# Reading the ALG13 interface one side chain at a time

The surface of ALG13 covered by this minibinder includes a largely nonpolar helix near the end of the chain, the loops on either side of it, and a neighboring helical patch of mixed polarity. ALG13 is a subunit of a UDP-N-acetylglucosamine transferase. The binder is 63 residues long and meets it with four helices.

Target sequence: MPANERAVFVTVGTTKFETLVERVDSLELLRALKDKGYTKLVIQKGNGSYCPSVIVPKGQTKGTTEGVDVEYFDYSPSLAAYITSAALVISHAGSGSIFETLTAGVPLIVVPNPLLMDNHQVELGEQLAAMGHLVSAAPEQLLAAVRSFDPARLKPYVKGSAAGMAAAIDKQLGFTP

Starting binder: MSEEEKKDQLIILFIELLFNKEYITERFQKEGNGSKEEVKQAFLQVAKILGLEFLEKIVEKHF

Predicted structure:
Amino acid sequence: MPANERAVFVTVGTTKFETLVERVDSLELLRALKDKGYTKLVIQKGNGSYCPSVIVPKGQTKGTTEGVDVEYFDYSPSLAAYITSAALVISHAGSGSIFETLTAGVPLIVVPNPLLMDNHQVELGEQLAAMGHLVSAAPEQLLAAVRSFDPARLKPYVKGSAAGMAAAIDKQLGFTP
Amino acid sequence: MSEEEKKDQLIILFIELLFNKEYITERFQKEGNGSKEEVKQAFLQVAKILGLEFLEKIVEKHF
């Protein structure tokens, strides 16, 4: 891996989140990332119909724009390598993506999808942000969140074993561990 | 590890289980233990044992 590569990985997981993809397809956001020292932007966009065309040449899935390497793709069998090699993850608010990223120790901005009918994703992201483990930002606030982002201010997440907590919950339910 | 860090770890583990669809679905049994209300009360009771009012609020919103 290049010694000076600092990648930003954007992921929507298995969801359609075209608002997020549209927001990251922005010269203003790309410049904000560059000013923070990021050199690469990788967008996992899912199967939505919107394809980045502002920061990537039309008809291409990759390019270099204003000195930042940019690429996008729909799906990968595994996102783990993209997450573990990233200097910053910008993710939809799925709990799997959130905890995978936190466990990897990678700085995280969570963007809840405003078009979802329930607010559990908003609730999770807001609670972890209040604890200082990540930044949560609505799609329209993403640029400001990137401009103010300081990974040194995030509290590290230390992965513990859920077995003890699960046993405590199960005891209240009358289950024998 | 500081007391604050231990507390944060417990909070995160609690939240991780609460939002774990597989764990929760296994406890939602149609017969016997684990109805939706029983699962909710189990999480509320553990939140009370931890002494963390904000976890109780999260559980109330979640269910």

Each trial makes a substitution in the current lead, the best binder so far, and is compared with that lead. All structures and outcomes here are computed predictions, and none has been checked by experiment.

## Along the target's last helix

The first trial is Y23R. Binder Tyr23, on helix 2, rests against target Ala166 and Ile169 and hydrogen-bonds to Asp170. The substitution is predicted to be deleterious, and the variant has no reliable bound pose. Arginine could in principle pair with the aspartate, but its flexible chain probably replaces the ring poorly over the nonpolar residues.

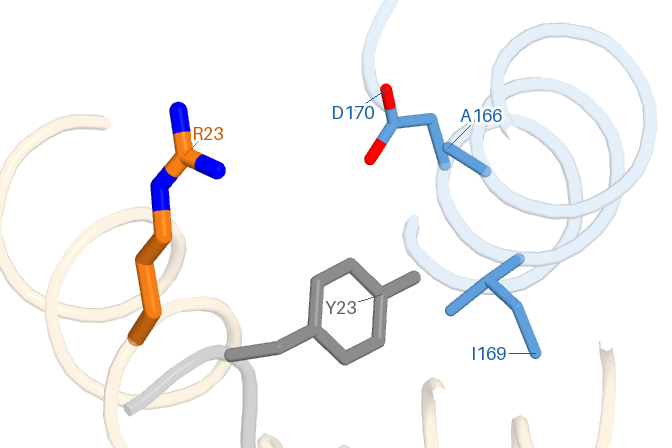
Y23R, with the old side chain in gray, the new one in orange, and target Ala166, Ile169 and Asp170 in blue. Only one of the repeated predictions is pictured each time, with dashes for its possible hydrogen bonds; the text follows the consensus of the predictions, so the two can differ.

V46G removes a helix 3 side chain that sits against target Ala168 and Ile169. It underperforms in silico. The binder can no longer be placed with confidence, perhaps because glycine both gives up that packing and loosens the helix.

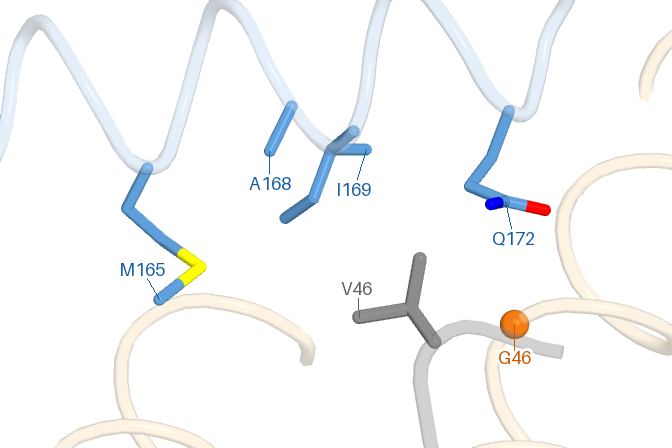
V46G beside target Met165, Ala168, Ile169 and Gln172.

R27K exchanges one positive residue for another. Binder Arg27 forms a salt bridge with target Asp170 and lies against Leu173 and Phe175. The change is computed to be unfavorable, leaving the pose uncertain. Charge alone seems insufficient, and arginine's longer reach and flat guanidinium group may matter.

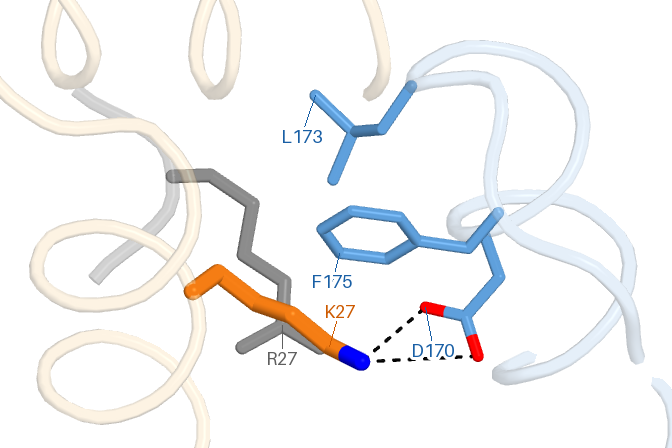
R27K near target Asp170, Leu173 and Phe175.

## Around the target's helical patch

I11F puts a ring on helix 1, where binder Ile11 touches target Met131. It is predicted to impair binding. No dependable complex emerges, so crowding by the larger side chain is only a plausible explanation.

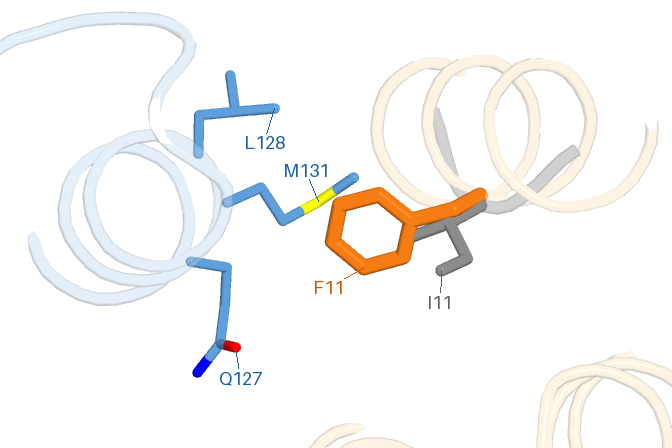
I11F laid onto the earlier design's pose, with target Gln127, Leu128 and Met131.

E16D shortens binder Glu16, which leans on target Phe99 and hydrogen-bonds to Tyr157. The variant underperforms in silico, and its placement is unresolved. Aspartate keeps the charge but probably cannot reach the tyrosine as well.

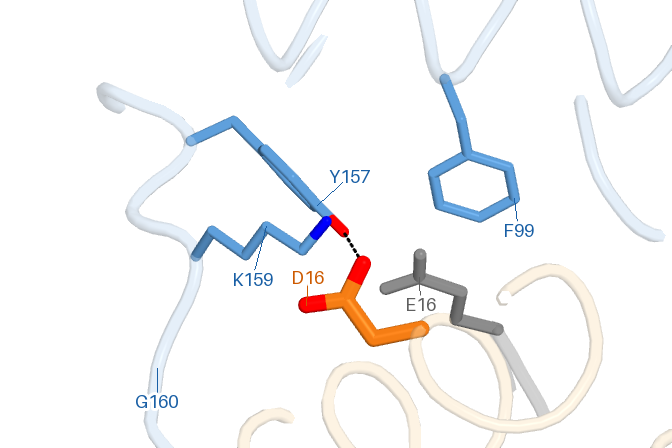
E16D with target Phe99, Tyr157, Lys159 and Gly160.

F54V trims binder Phe54, a helix 4 residue in contact with target Gln127. It is predicted to be beneficial and becomes the current lead. Val54 only grazes Gln127, while binder Ile15 gains contact with target Leu128. Removing the ring may let helix 1 settle more closely against the patch.

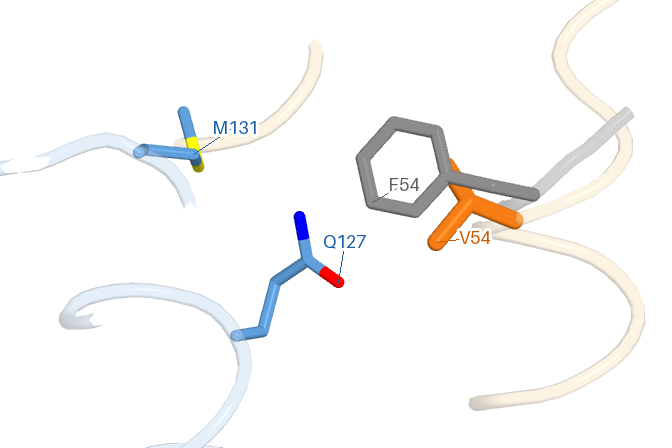
F54V beside target Gln127 and Met131.

## Around the rim of the interface

F28Y adds a hydroxyl to binder Phe28, on helix 2, which has no persistent contact with the target. The substitution is computed to be favorable and is carried forward. Tyr28 makes no lasting contact in this model either, so the contacts do not explain the gain.

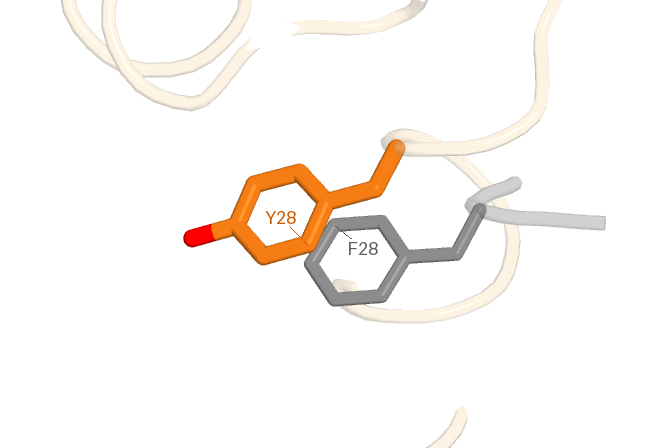
F28Y, with no target residue close enough to be drawn.

H62G strips the side chain from binder His62, which lies against target His120 at the end of helix 4. It is predicted to be strongly deleterious, with no trustworthy pose. Lost packing and a more flexible helix end could both contribute.

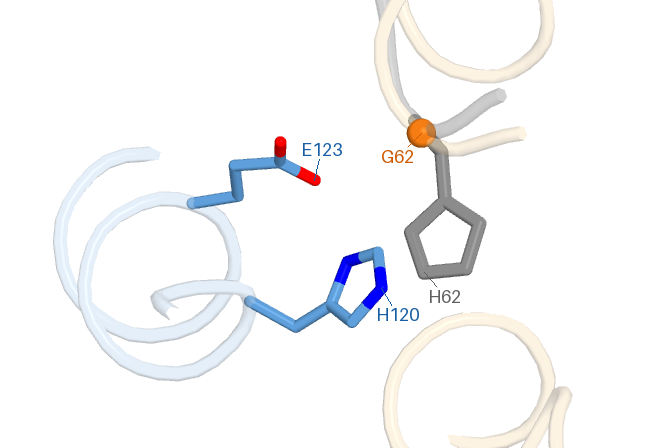
H62G laid onto the earlier design's pose, with target His120 and Glu123.

I49L moves the branch point of binder Ile49, a helix 3 residue that just brushes target Gln172. It is predicted to be neutral, and the current lead stands. Leu49 makes the same glancing contact, which probably gives the target little means of telling the two apart.

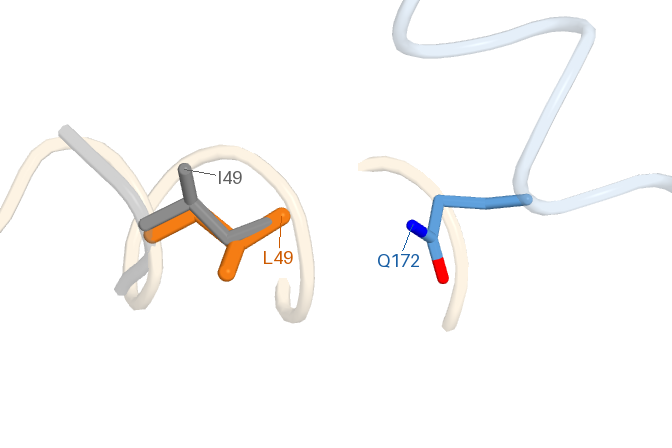
I49L near target Gln172.

H62L offers target His120 an aliphatic neighbor in place of binder His62. The variant underperforms in silico. Leu62 still touches His120, and binder Lys61 gains a salt bridge to target Glu123, so the contacts give no clear cause. Together with the glycine result, this suggests that histidine's flat shape or polarity is useful here.

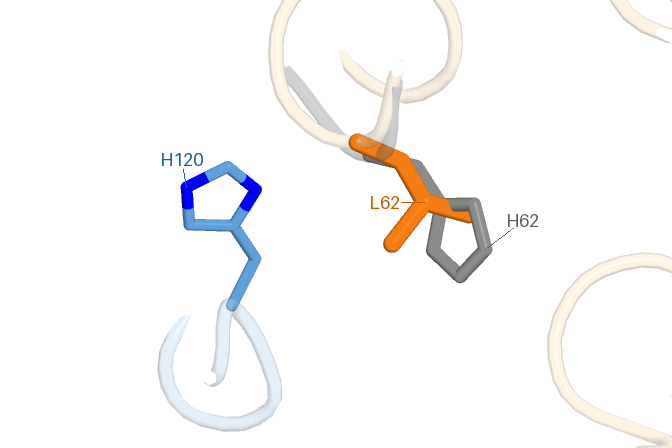
H62L beside target His120, with the old binder laid onto the new pose.

A42L enlarges binder Ala42, whose methyl group on helix 3 meets target Gln172 and Leu173. It is predicted to impair binding severely. No convincing bound arrangement is found, possibly because the two helices approach too closely to admit a leucine.

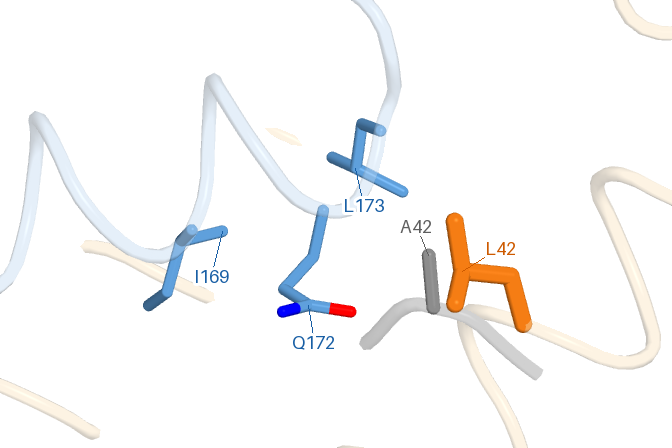
A42L with target Ile169, Gln172 and Leu173.

## The loop leading into the target's last helix

L13S puts a small polar residue on helix 1, where binder Leu13 covers target Gly160, Ser161 and Ala162. It outperforms the current lead in silico and is kept. Ser13 hydrogen-bonds to the backbone of target Ser161 and touches Gly160 and Met165.

Nearby, binder Glu16 gains a hydrogen bond to the backbone of target Gly160 and binder Gln9 settles against target Val158, although binder Leu17 loses contact with target Ala162. Loops often expose backbone groups in need of partners, and serine likely supplies one while letting its neighbors draw closer.

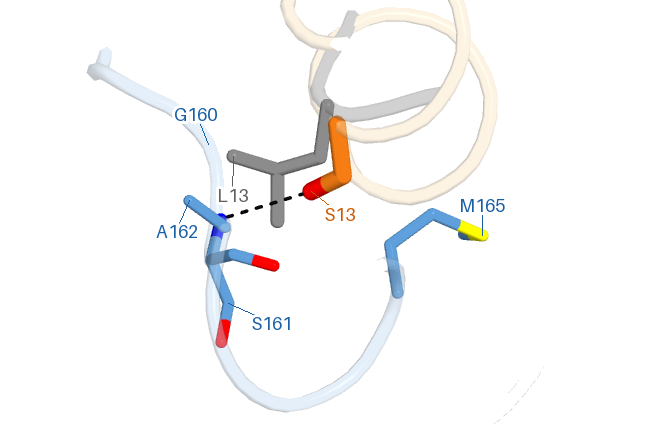
L13S against target Gly160, Ser161, Ala162 and Met165.

E16W replaces binder Glu16, which now touches target Phe99 and Lys159 and hydrogen-bonds to Tyr157 and the Gly160 backbone. The substitution is computed to be unfavorable. Of those partners Trp16 retains only Phe99, though binder Leu10 picks up target Met165. Considering aspartate as well, the position seems to need a hydrogen-bond acceptor with glutamate's reach.

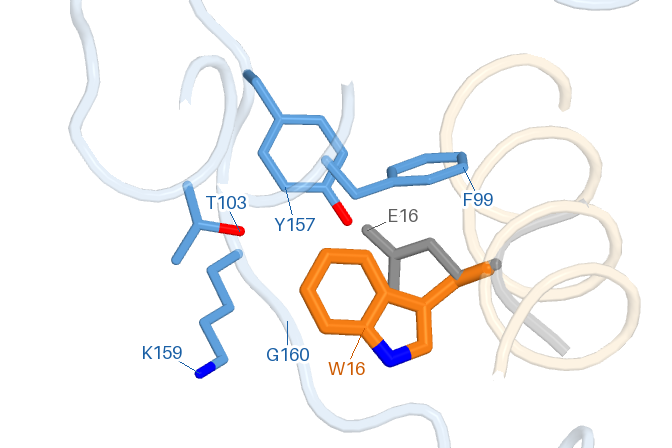
E16W among target Phe99, Thr103, Tyr157, Lys159 and Gly160.

## The target's tail and the helix before it

N33G alters the binder loop between helices 2 and 3, where Asn33 has no stable target contact. It is predicted to be neutral and is not adopted. Gly33 merely skims target Phe175, suggesting that this position contributes little to the interface.

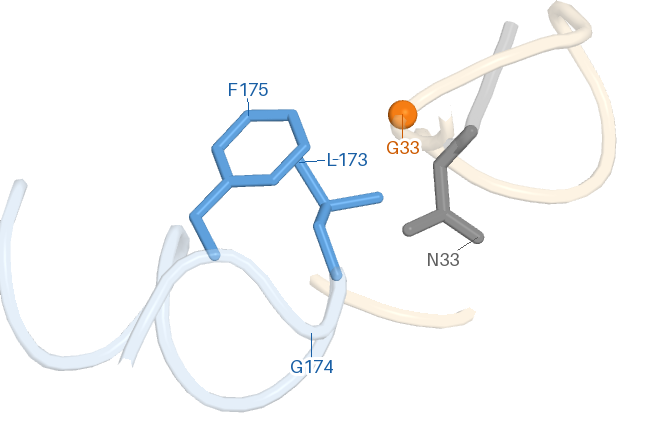
N33G near target Leu173, Gly174 and Phe175.

G34F adds a ring at the next loop position, where binder Gly34 also lacks a consistent target partner. It is predicted to improve binding greatly and becomes the current lead. Phe34 lies against target Leu173 and Phe175. Binder Tyr28 now engages the target too, touching Ile169 and hydrogen-bonding to Asp170 and the Ala166 backbone.

In exchange, binder Arg27 loses contact with target Leu173, and binder Lys30 with target Phe175. The gain probably comes from covering the nonpolar tail and from a local rearrangement that puts the tyrosine hydroxyl to work.

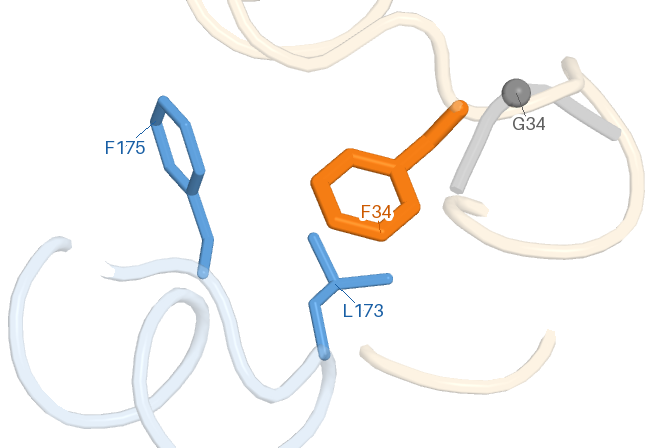
G34F beside target Leu173 and Phe175.

F34Y adds a hydroxyl to the binder ring resting on target Leu173 and Phe175. The variant performs about equally in silico, so Phe34 stays. Tyr34 keeps both partners, while a salt bridge between binder Lys57 and target Glu123 is lost. The shared aromatic ring appears to be what counts.

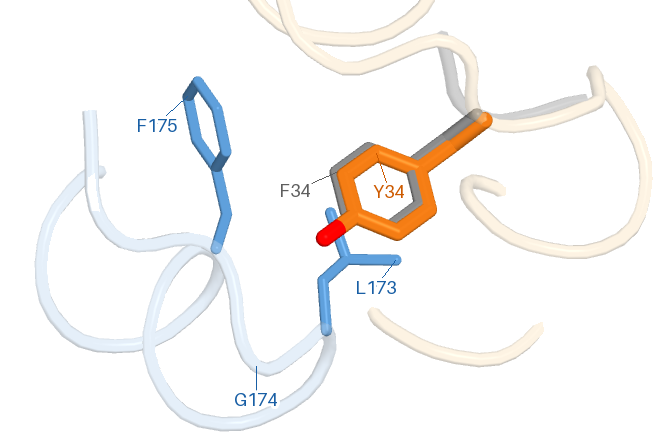
F34Y with target Leu173, Gly174 and Phe175.

V46W enlarges binder Val46, now in contact with target Ala168, Ile169 and Gln172. It is predicted to be deleterious. Trp46 keeps these partners and hydrogen-bonds to the Ala168 backbone, but contacts shift elsewhere. Binder Gln9 gains a hydrogen bond to the target's Lys159 backbone, and binder Ser13 and Val54 gain packing against target Ser161 and Glu123, respectively.

Meanwhile, binder Ile15 parts from target Leu128, binder Leu50 parts from target Met165, and binder Lys57 loses its salt bridge to target Glu123. Tryptophan may tilt the binder away from useful packing. Since glycine also underperformed, a medium-sized side chain seems the best fit.

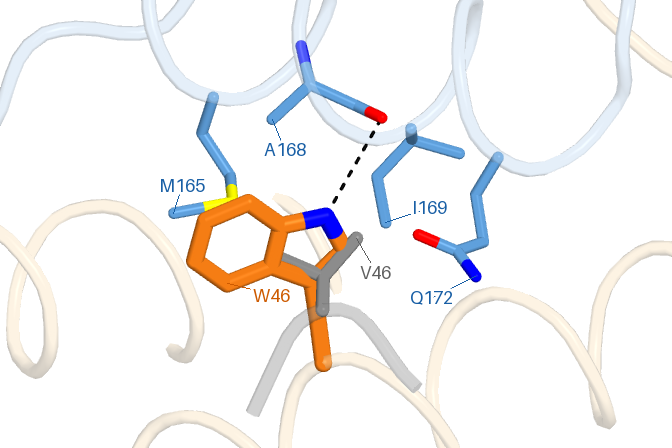
V46W beside target Met165, Ala168, Ile169 and Gln172.

## The interface as a whole

The top-ranked design carries L13S+F28Y+G34F+F54V. It far outperforms the starting binder in silico, and its interface is predicted with confidence.

Final binder: MSEEEKKDQLIISFIELLFNKEYITERYQKEGNFSKEEVKQAFLQVAKILGLEVLEKIVEKHF

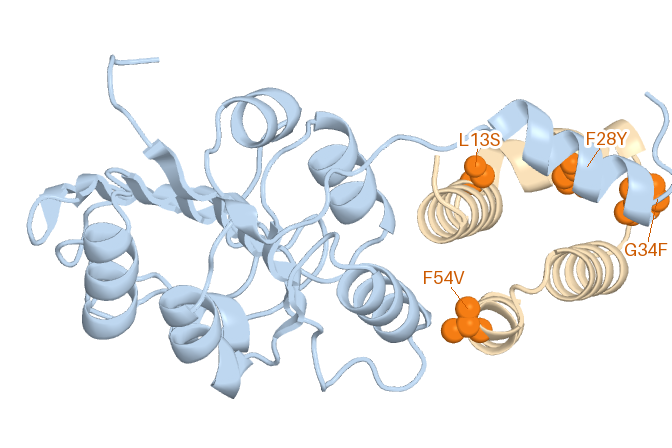
The final complex, with the target in pale blue, the binder in pale orange, and side chains that differ from the start as orange spheres.

Along the target's last helix and tail, the predictions favor nonpolar cover together with polar partners for Asp170. On the binder, that means phenylalanine or tyrosine at 34, tyrosines at 23 and 28, and arginine rather than lysine at 27. Helix 3 does best with compact side chains, alanine at 42 and valine at 46.

At the target loop from Tyr157 to Ser161, the models favor well-placed hydrogen bonds, supplied by binder Ser13 and Glu16. Toward the helical patch, they prefer binder Ile11 and Val54 to phenylalanines, and histidine at 62. Binder positions 33 and 49 tolerate the substitutions tried. The predictions argue against extra bulk at 11, 42 and 46, against glycine at 46 and 62, and against shortening Glu16 or trading its hydrogen bonds for a large ring.